Scientist: The target is a DUF5591 domain-containing protein from Ignisphaera.

Target sequence: MSVPPGVIVLRSSVDGDLFKHPHVALWHKFLLEYFTPEPKPLALILPCTGVKPYRLSPTHRIADSRIARLGLESVVSIYVISEPMVLVPRELDIYYPFANYDYPPNHLSLESRRIFVDILSRVIRKLRIHRAIVAVLPQHHRSILLEALERAGEKMAIEIVPYGRKAFNTISRAVDMLYKLSKL

Starting minibinder: QRRRARRRRLRRLEAAFGKVLSKYLREFLKFLLELEEASKDRQKREELEEFLEALEEDFLRHLRRR

The two are predicted to dock like this:
């Protein structure tokens, strides 16, 4: 069955709680049991977007363009925080199911939020391999990440920059921070 | 059987194009194949087959764009 990138076949509004969808559960199991980050010195965490694949969204395009202009591709890993996928290495954004879902933030139940935080707390510890991490996130993802970090019980070198009305400027500043860190 | 043929096809694709695959996609495909081989539950195997079909098509689509 062909599911091209951008064709939405998994919808939280219609298909029930996607945190319980069998393909999402398989991704969660992989994250917990097999996922091992590549040991690049730095990481950037971005939010998921309504536009799929994520690389076509305006915010991801700004990040990609600035990373390329500053020559950071080989030293910065990009990850995406997502309902229901929890954490997605950005290069997977064109593949099913990462390119084929819709999950508006207000569909997140308390039960599914607990699952999100639990899985993220266990996976985020794996990102300690990165010397420093900059996260550019809207408030709801920032809240989830902070709770996951507290549950993980470890201090990590993560700078969380709010994703507000000036998102493009904020993303640019985050990449500039990573550039300065790459010179250390 | 269809499941066995798919597994052989995916392993050949990995062997031939492993250098162009993302590390994460390769590891995820390997994980799914191992889980399918170990599964005794027919419904779970069918869910895995659907997933593997979707990923194979996405991978081939990516290669054609090169």
């Amino acid at each position: 069955m062909s599911v091209p990138p951008g064709v939405i076949v998994l919808r939280s509004s219609v298909d029930g709680d996607l945190f319980k969808h069998p393909h999402v559960a398989l991704w969660h199991k992989f994250l917990l049991e097999y996922f091992t980050p590549e040991p690049k010195p730095l990481a950037l965490i971005l939010p998921c977007t309504g536009v799929k694949p994520y690389r076509l969204s305006p915010t991801h395009r700004i990040a990609d363009s600035r990373i390329a202009r500053l020559g950071l591709e080989s030293v910065v890993s990009i990850y995406v925080i997502s309902e229901p996928m929890v954490l997605v290495p950005r290069e997977l954004d064109i593949y099913y199911p990462f390119a084929n879902y819709d999950y508006p933030p207000n569909h997140l139940s308390l039960e599914s939020r607990r699952i999100f935080v639990d899985i993220l707390s266990r996976v985020i510890r794996k990102l300690r391999i990165h010397r420093a991490i900059v996260a550019v996130l809207p408030q709801h993802h920032r809240s989830i990440l902070l709770e996951a970090l507290e549950r993980a019980g470890e201090k990590m070198a993560i700078e969380i920059v709010p994703y507000g009305r000036k998102a493009f400027n904020t993303i640019s500043r985050a990449v500039d921070m990573l550039y300065k860190l790459s010179k250390l | 059987q269809r499941r066995r043929a798919r597994r052989r096809r995916l392993r050949r694709l990995e062997a031939a194009f492993g250098k162009v695959l993302s590390k994460y996609l390769r590891e995820f495909l390997k994980f799914l194949l191992e889980l399918e081989e170990a599964s005794k539950d027919r419904q779970k195997r069918e869910e895995l087959e659907e997933f593997l079909e979707a990923l194979e098509e996405d991978f081939l689509r990516h290669l054609r764009r090169r």

Colleague: All the structures and binding effects here are computed predictions, not measurements.

Scientist: What happens with Y24F and F31L in the binder?

Colleague: The pair is predicted to be severely damaging, leaving no reliable binding mode. On the binder's second helix, Tyr24 nestles among the target's Phe35, Pro37, Pro89, Glu91 and Leu92 and hydrogen-bonds to the Glu38 backbone, while Phe31 meets target Lys29, Phe30 and Tyr34. Losing either the hydroxyl at 24 or the ring at 31 could be responsible.

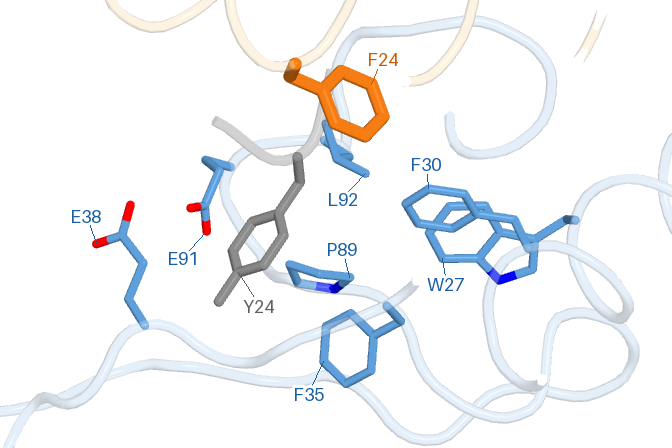
Y24F overlaid on the earlier design's pose, with the old side chain gray, the new one orange and target residues, including Phe35, Glu38 and Leu92, blue. Each close-up shows one of several predicted models, with close polar atoms joined by dashes; the text goes by what most predictions agree on, which may be fewer bonds.

Scientist: And E50V with D58L, on the third helix?

Colleague: That variant is predicted to be damaging. Val50 gains packing against target His23, and Leu58 still touches target Tyr95, but Asp58's hydrogen bond to the Tyr96 backbone is gone. Binder Ala54 and Arg61 lose packing too. Extra hydrophobic surface may not repay the lost polar anchor.

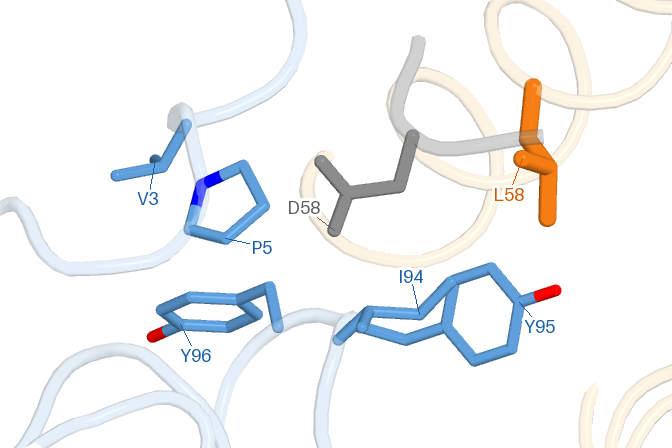
D58L beside target Ile94, Tyr95 and Tyr96.

Scientist: How about S22R and E27L?

Colleague: Together they are predicted to be highly damaging, and the binder has no dependable placement. Its loop residue Ser22 only grazes target Glu91 and Leu92, and its Glu27 rests on target Phe30. Arginine may crowd the loop, or position 27 may need a polar tip.

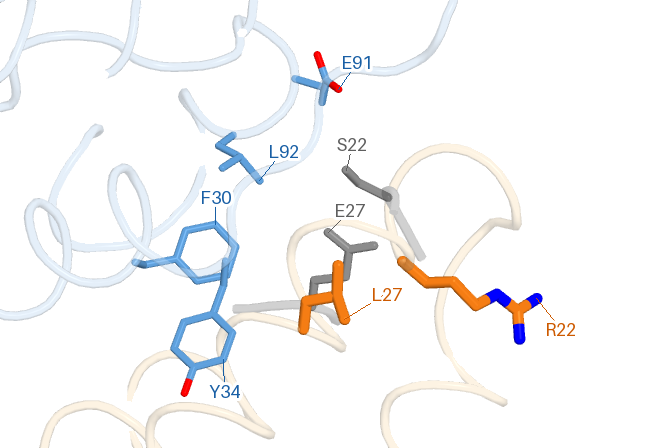
S22R and E27L with target Phe30, Tyr34, Glu91 and Leu92.

Scientist: What do F31S and E34I do?

Colleague: The effect is predicted to be severely damaging, with no convincing complex. Binder Glu34 hardly reaches target Tyr34, so I suspect Ser31, which is too small to cover the target's Phe30 and Tyr34 as phenylalanine does.

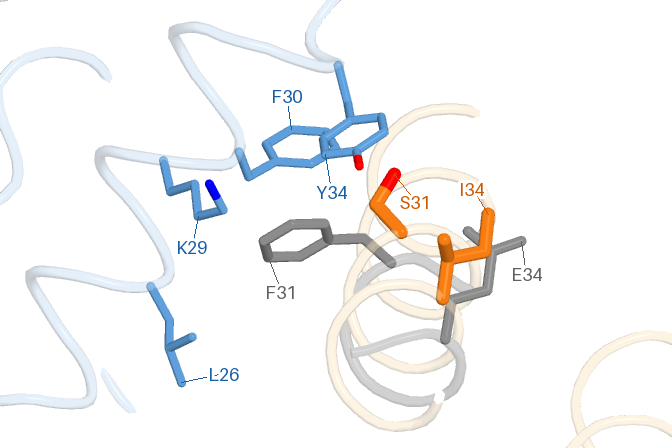
F31S and E34I facing target Lys29, Phe30 and Tyr34.

Scientist: What about E27Q with F28M?

Colleague: This combination is predicted to be advantageous and becomes the best design so far. Gln27 keeps the contact with target Phe30, adds Tyr34 and Thr36, and hydrogen-bonds to the Thr36 backbone. Its amide can donate a hydrogen bond, which a charged glutamate cannot. Met28 retains target Trp27 and Phe30 and also reaches Phe98. Binder Lys23 gives up its own bond to Thr36, and binder Leu32 leaves target Leu26. Either mutation could supply the gain.

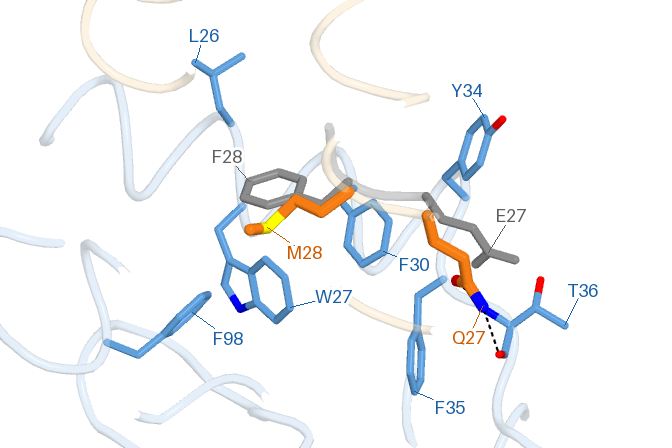
E27Q and F28M among target Trp27, Phe30, Tyr34, Thr36 and Phe98.

Scientist: Building on that, A54F and E57R?

Colleague: They are predicted to be damaging. Binder Ala54 touches target Tyr96, and phenylalanine extends to Met1, Val3 and His23 as well. Arg57 keeps target Ser2 and adds packing and a hydrogen bond at Met1, while binder Arg61 loses target Pro4. The mostly richer contacts don't explain the setback.

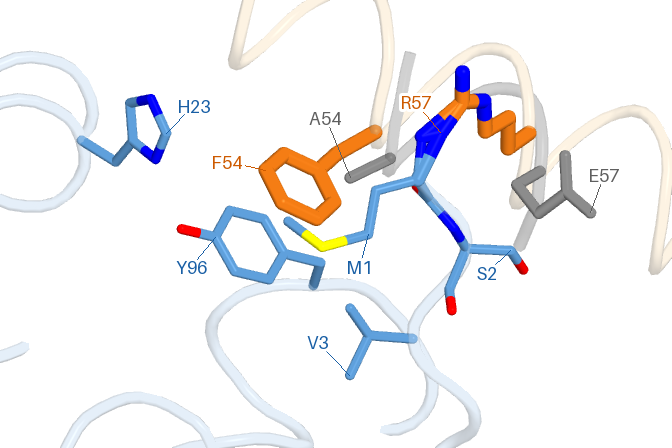
A54F and E57R near target Met1, Ser2, Val3, His23 and Tyr96.

Scientist: And Q27R plus R61K?

Colleague: Compared with the best design so far, this is predicted to be damaging. Arg27 preserves the Phe30 contact and the backbone bond to target Thr36, but stops packing against Tyr34 and Thr36. Lys61 still bonds to target Ser2 but lets go of Pro4 and Pro5. The hydrogen bonds survive, so poorer packing may be the cost.

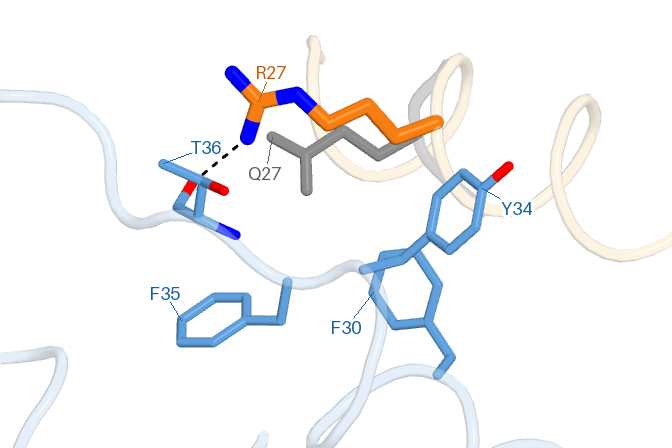
Q27R alongside target Phe30, Tyr34 and Thr36.

Scientist: How do E34Q and E47D fare?

Colleague: Both together are predicted to be tolerated, with no real gain, so they aren't kept. Binder Gln34 remains at the fringe of target Tyr34. Asp47, like the glutamate, sits against target Pro22 and bonds to His23 through its own backbone, which shortening the side chain need not disturb.

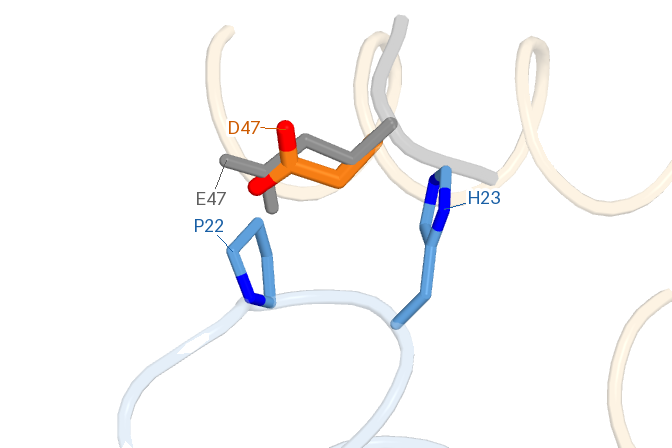
E47D next to target Pro22 and His23.

Scientist: What about K23I and R61M?

Colleague: That variant is predicted to be tolerated, about level with the best design so far, which stays. Binder position 23 is peripheral with either residue. Met61 loses the bond to target Ser2 and the Pro4 contact but holds Pro5, which binder His62 now touches too. The Ser2 bond seems dispensable here.

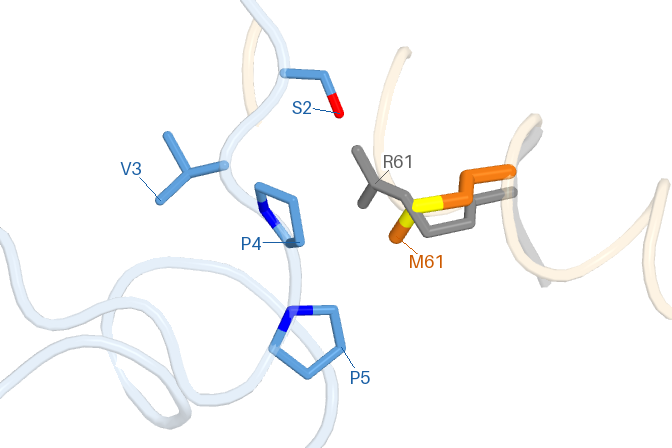
R61M by target Ser2, Pro4 and Pro5.

Scientist: Suppose the mutations are Y24W and Q27N.

Colleague: The result is predicted to be severely damaging, with no trustworthy docking. Tryptophan may be too bulky for Tyr24's niche by target Phe35 and Pro89, and asparagine may be too short to reach the target's Thr36 backbone as Gln27 does.

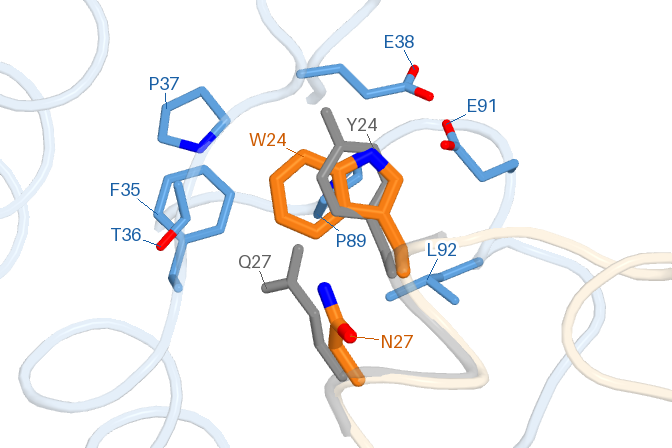
Y24W and Q27N with target Phe35, Thr36, Glu38 and Pro89.

Scientist: And Y24R with E57A?

Colleague: These are predicted to be highly damaging, and the binder's position becomes uncertain. Ala57 gives up a side chain that only lies against target Ser2. The likelier cause is Arg24, which puts a flexible, charged chain where tyrosine's ring fits among largely nonpolar target residues.

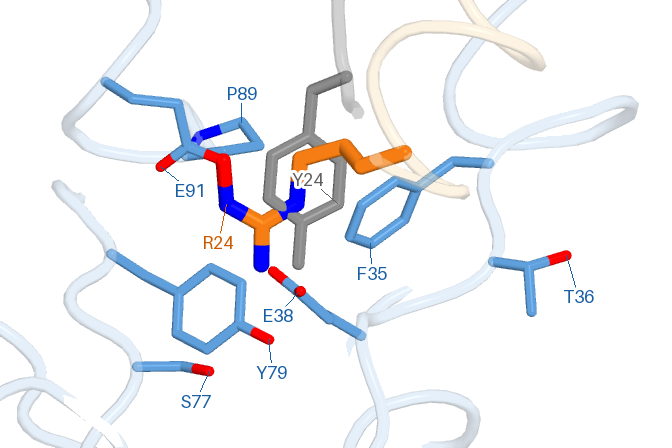
Y24R near target Phe35, Glu38, Tyr79, Pro89 and Glu91.

Scientist: What comes of Q27A and F59W?

Colleague: The change is predicted to be severely damaging, and no credible complex emerges. Alanine cannot reproduce Gln27's reach across target Phe30, Tyr34 and Thr36. Binder Phe59 merely brushes target Tyr95, though a larger ring there might upset the binder's own packing.

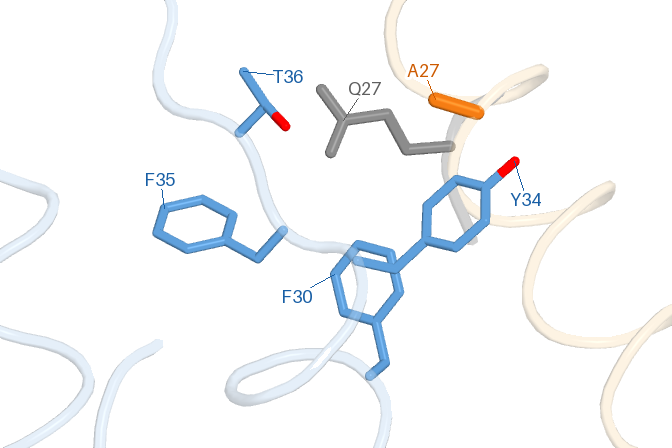
Q27A overlaid on the earlier design's pose, by target Phe30, Tyr34 and Thr36.

Scientist: How about F31L paired with E47G?

Colleague: Here too the variant is predicted to be highly damaging, without a reliable binding mode. Both variants with Leu31 behave this way, suggesting that leucine can't replace the ring against target Phe30 and Tyr34. But Gly47 also removes the side chain beside target Pro22 and may loosen the third helix.

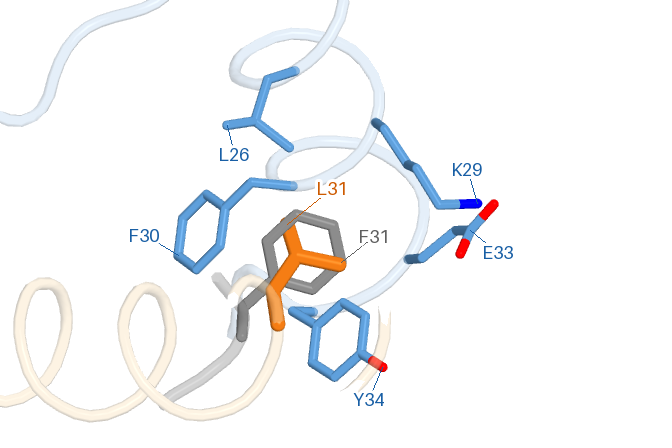
F31L facing target Lys29, Phe30 and Tyr34.

Scientist: And M28L with E57R?

Colleague: This pair is predicted to be advantageous, making it the best design so far. Leu28 holds target Trp27 and Phe30 but drops Phe98, so that contact appears optional. Arg57 lies against target Ser2, as glutamate does. Binder Tyr24 gains packing on target Glu38, and binder Arg61 gains a bond to the target's Val3 backbone. Less flexible leucine may seat better, but the credit can't be divided.

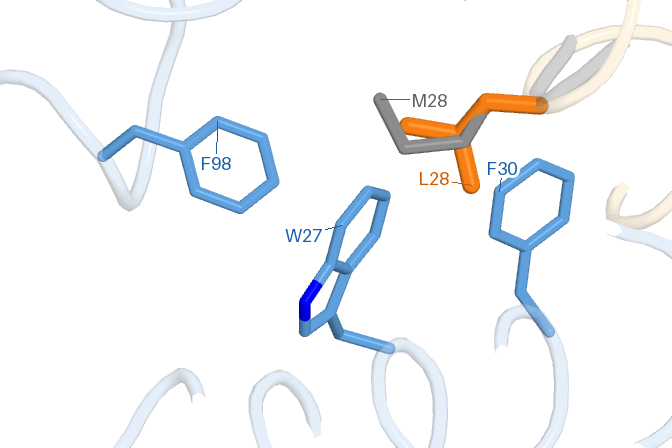
M28L with target Trp27, Phe30 and Phe98.

Scientist: From there, what do A54F and R61K do?

Colleague: They are predicted to be damaging and aren't kept. Phe54 again spreads from target Tyr96 to Met1, Val3 and His23. Lys61 keeps the Ser2 bond but loses the one to Val3, and binder Arg57 leaves Ser2. Bulk at 54 may displace the target's N-terminal loop, although Lys61 also appears in an earlier setback.

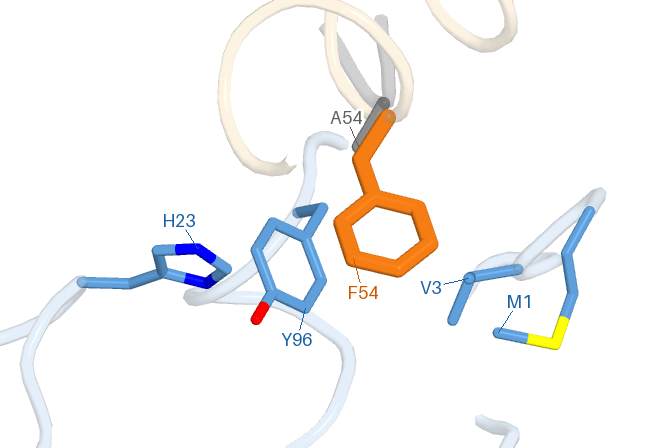
A54F among target Met1, Val3, His23 and Tyr96.

Scientist: What about Q27W and F31V?

Colleague: That combination is predicted to be severely damaging, with no dependable pose. Binder Gln27 and Phe31 both cover target Phe30 and Tyr34. Tryptophan may crowd that patch, while valine is small and poorly suited to a helix.

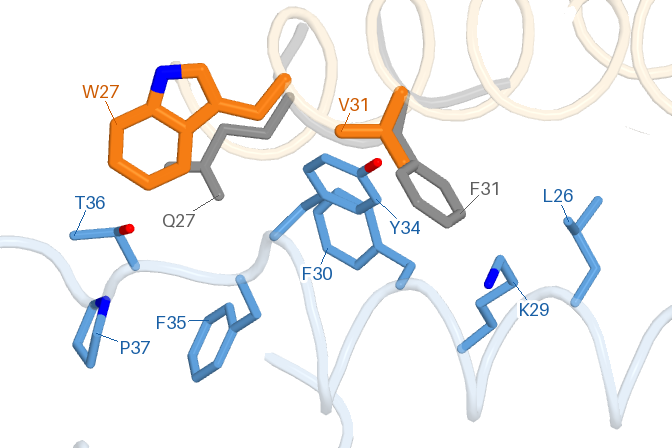
Q27W and F31V opposite target Lys29, Phe30, Tyr34 and Thr36.

Scientist: Which design is best overall?

Colleague: The one carrying E27Q, F28L and E57R relative to the start. It is predicted to bind far better than the starting design, with a confidently modelled interface.

Final sequence: QRRRARRRRLRRLEAAFGKVLSKYLRQLLKFLLELEEASKDRQKREELEEFLEALERDFLRHLRRR

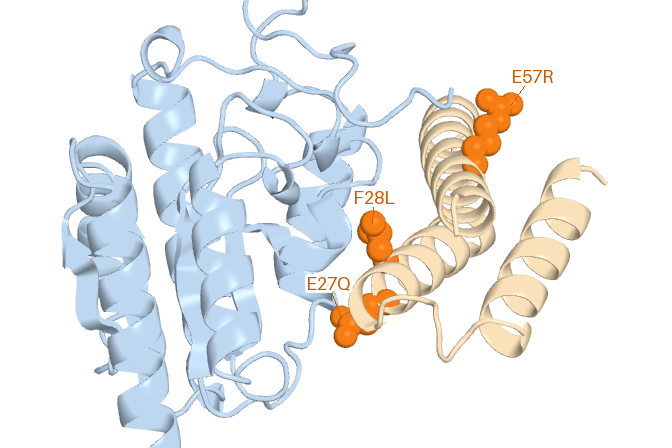
The final complex, with the target pale blue, the binder pale orange and side chains that differ from the start as orange spheres.

Scientist: So what does this target want from a binder?

Colleague: On the second helix, the predictions favor Tyr24 for ring packing and a bond to the target's Glu38 backbone, Gln27 for an amide reaching target Thr36, a hydrophobic residue such as Leu28 against target Trp27 and Phe30, and aromatic Phe31 against Phe30 and Tyr34. Every variant replacing Tyr24 or Phe31 loses its modelled pose.

On the third helix, they favor small Ala54 by target Tyr96, Asp58 bonding to that residue's backbone, and arginines at 57 and 61 by the target's N-terminus, though Met61 is tolerated. Binder Phe51, never varied, packs against target His23, Leu26, Tyr96 and Pro97. Binder positions 23, 34 and 47 allow some change.

Since every mutation comes paired, single-position preferences remain inferences. Still, the predictions argue against replacing Tyr24, Gln27 or Phe31, adding bulk at 54, making 58 hydrophobic or putting lysine at 61.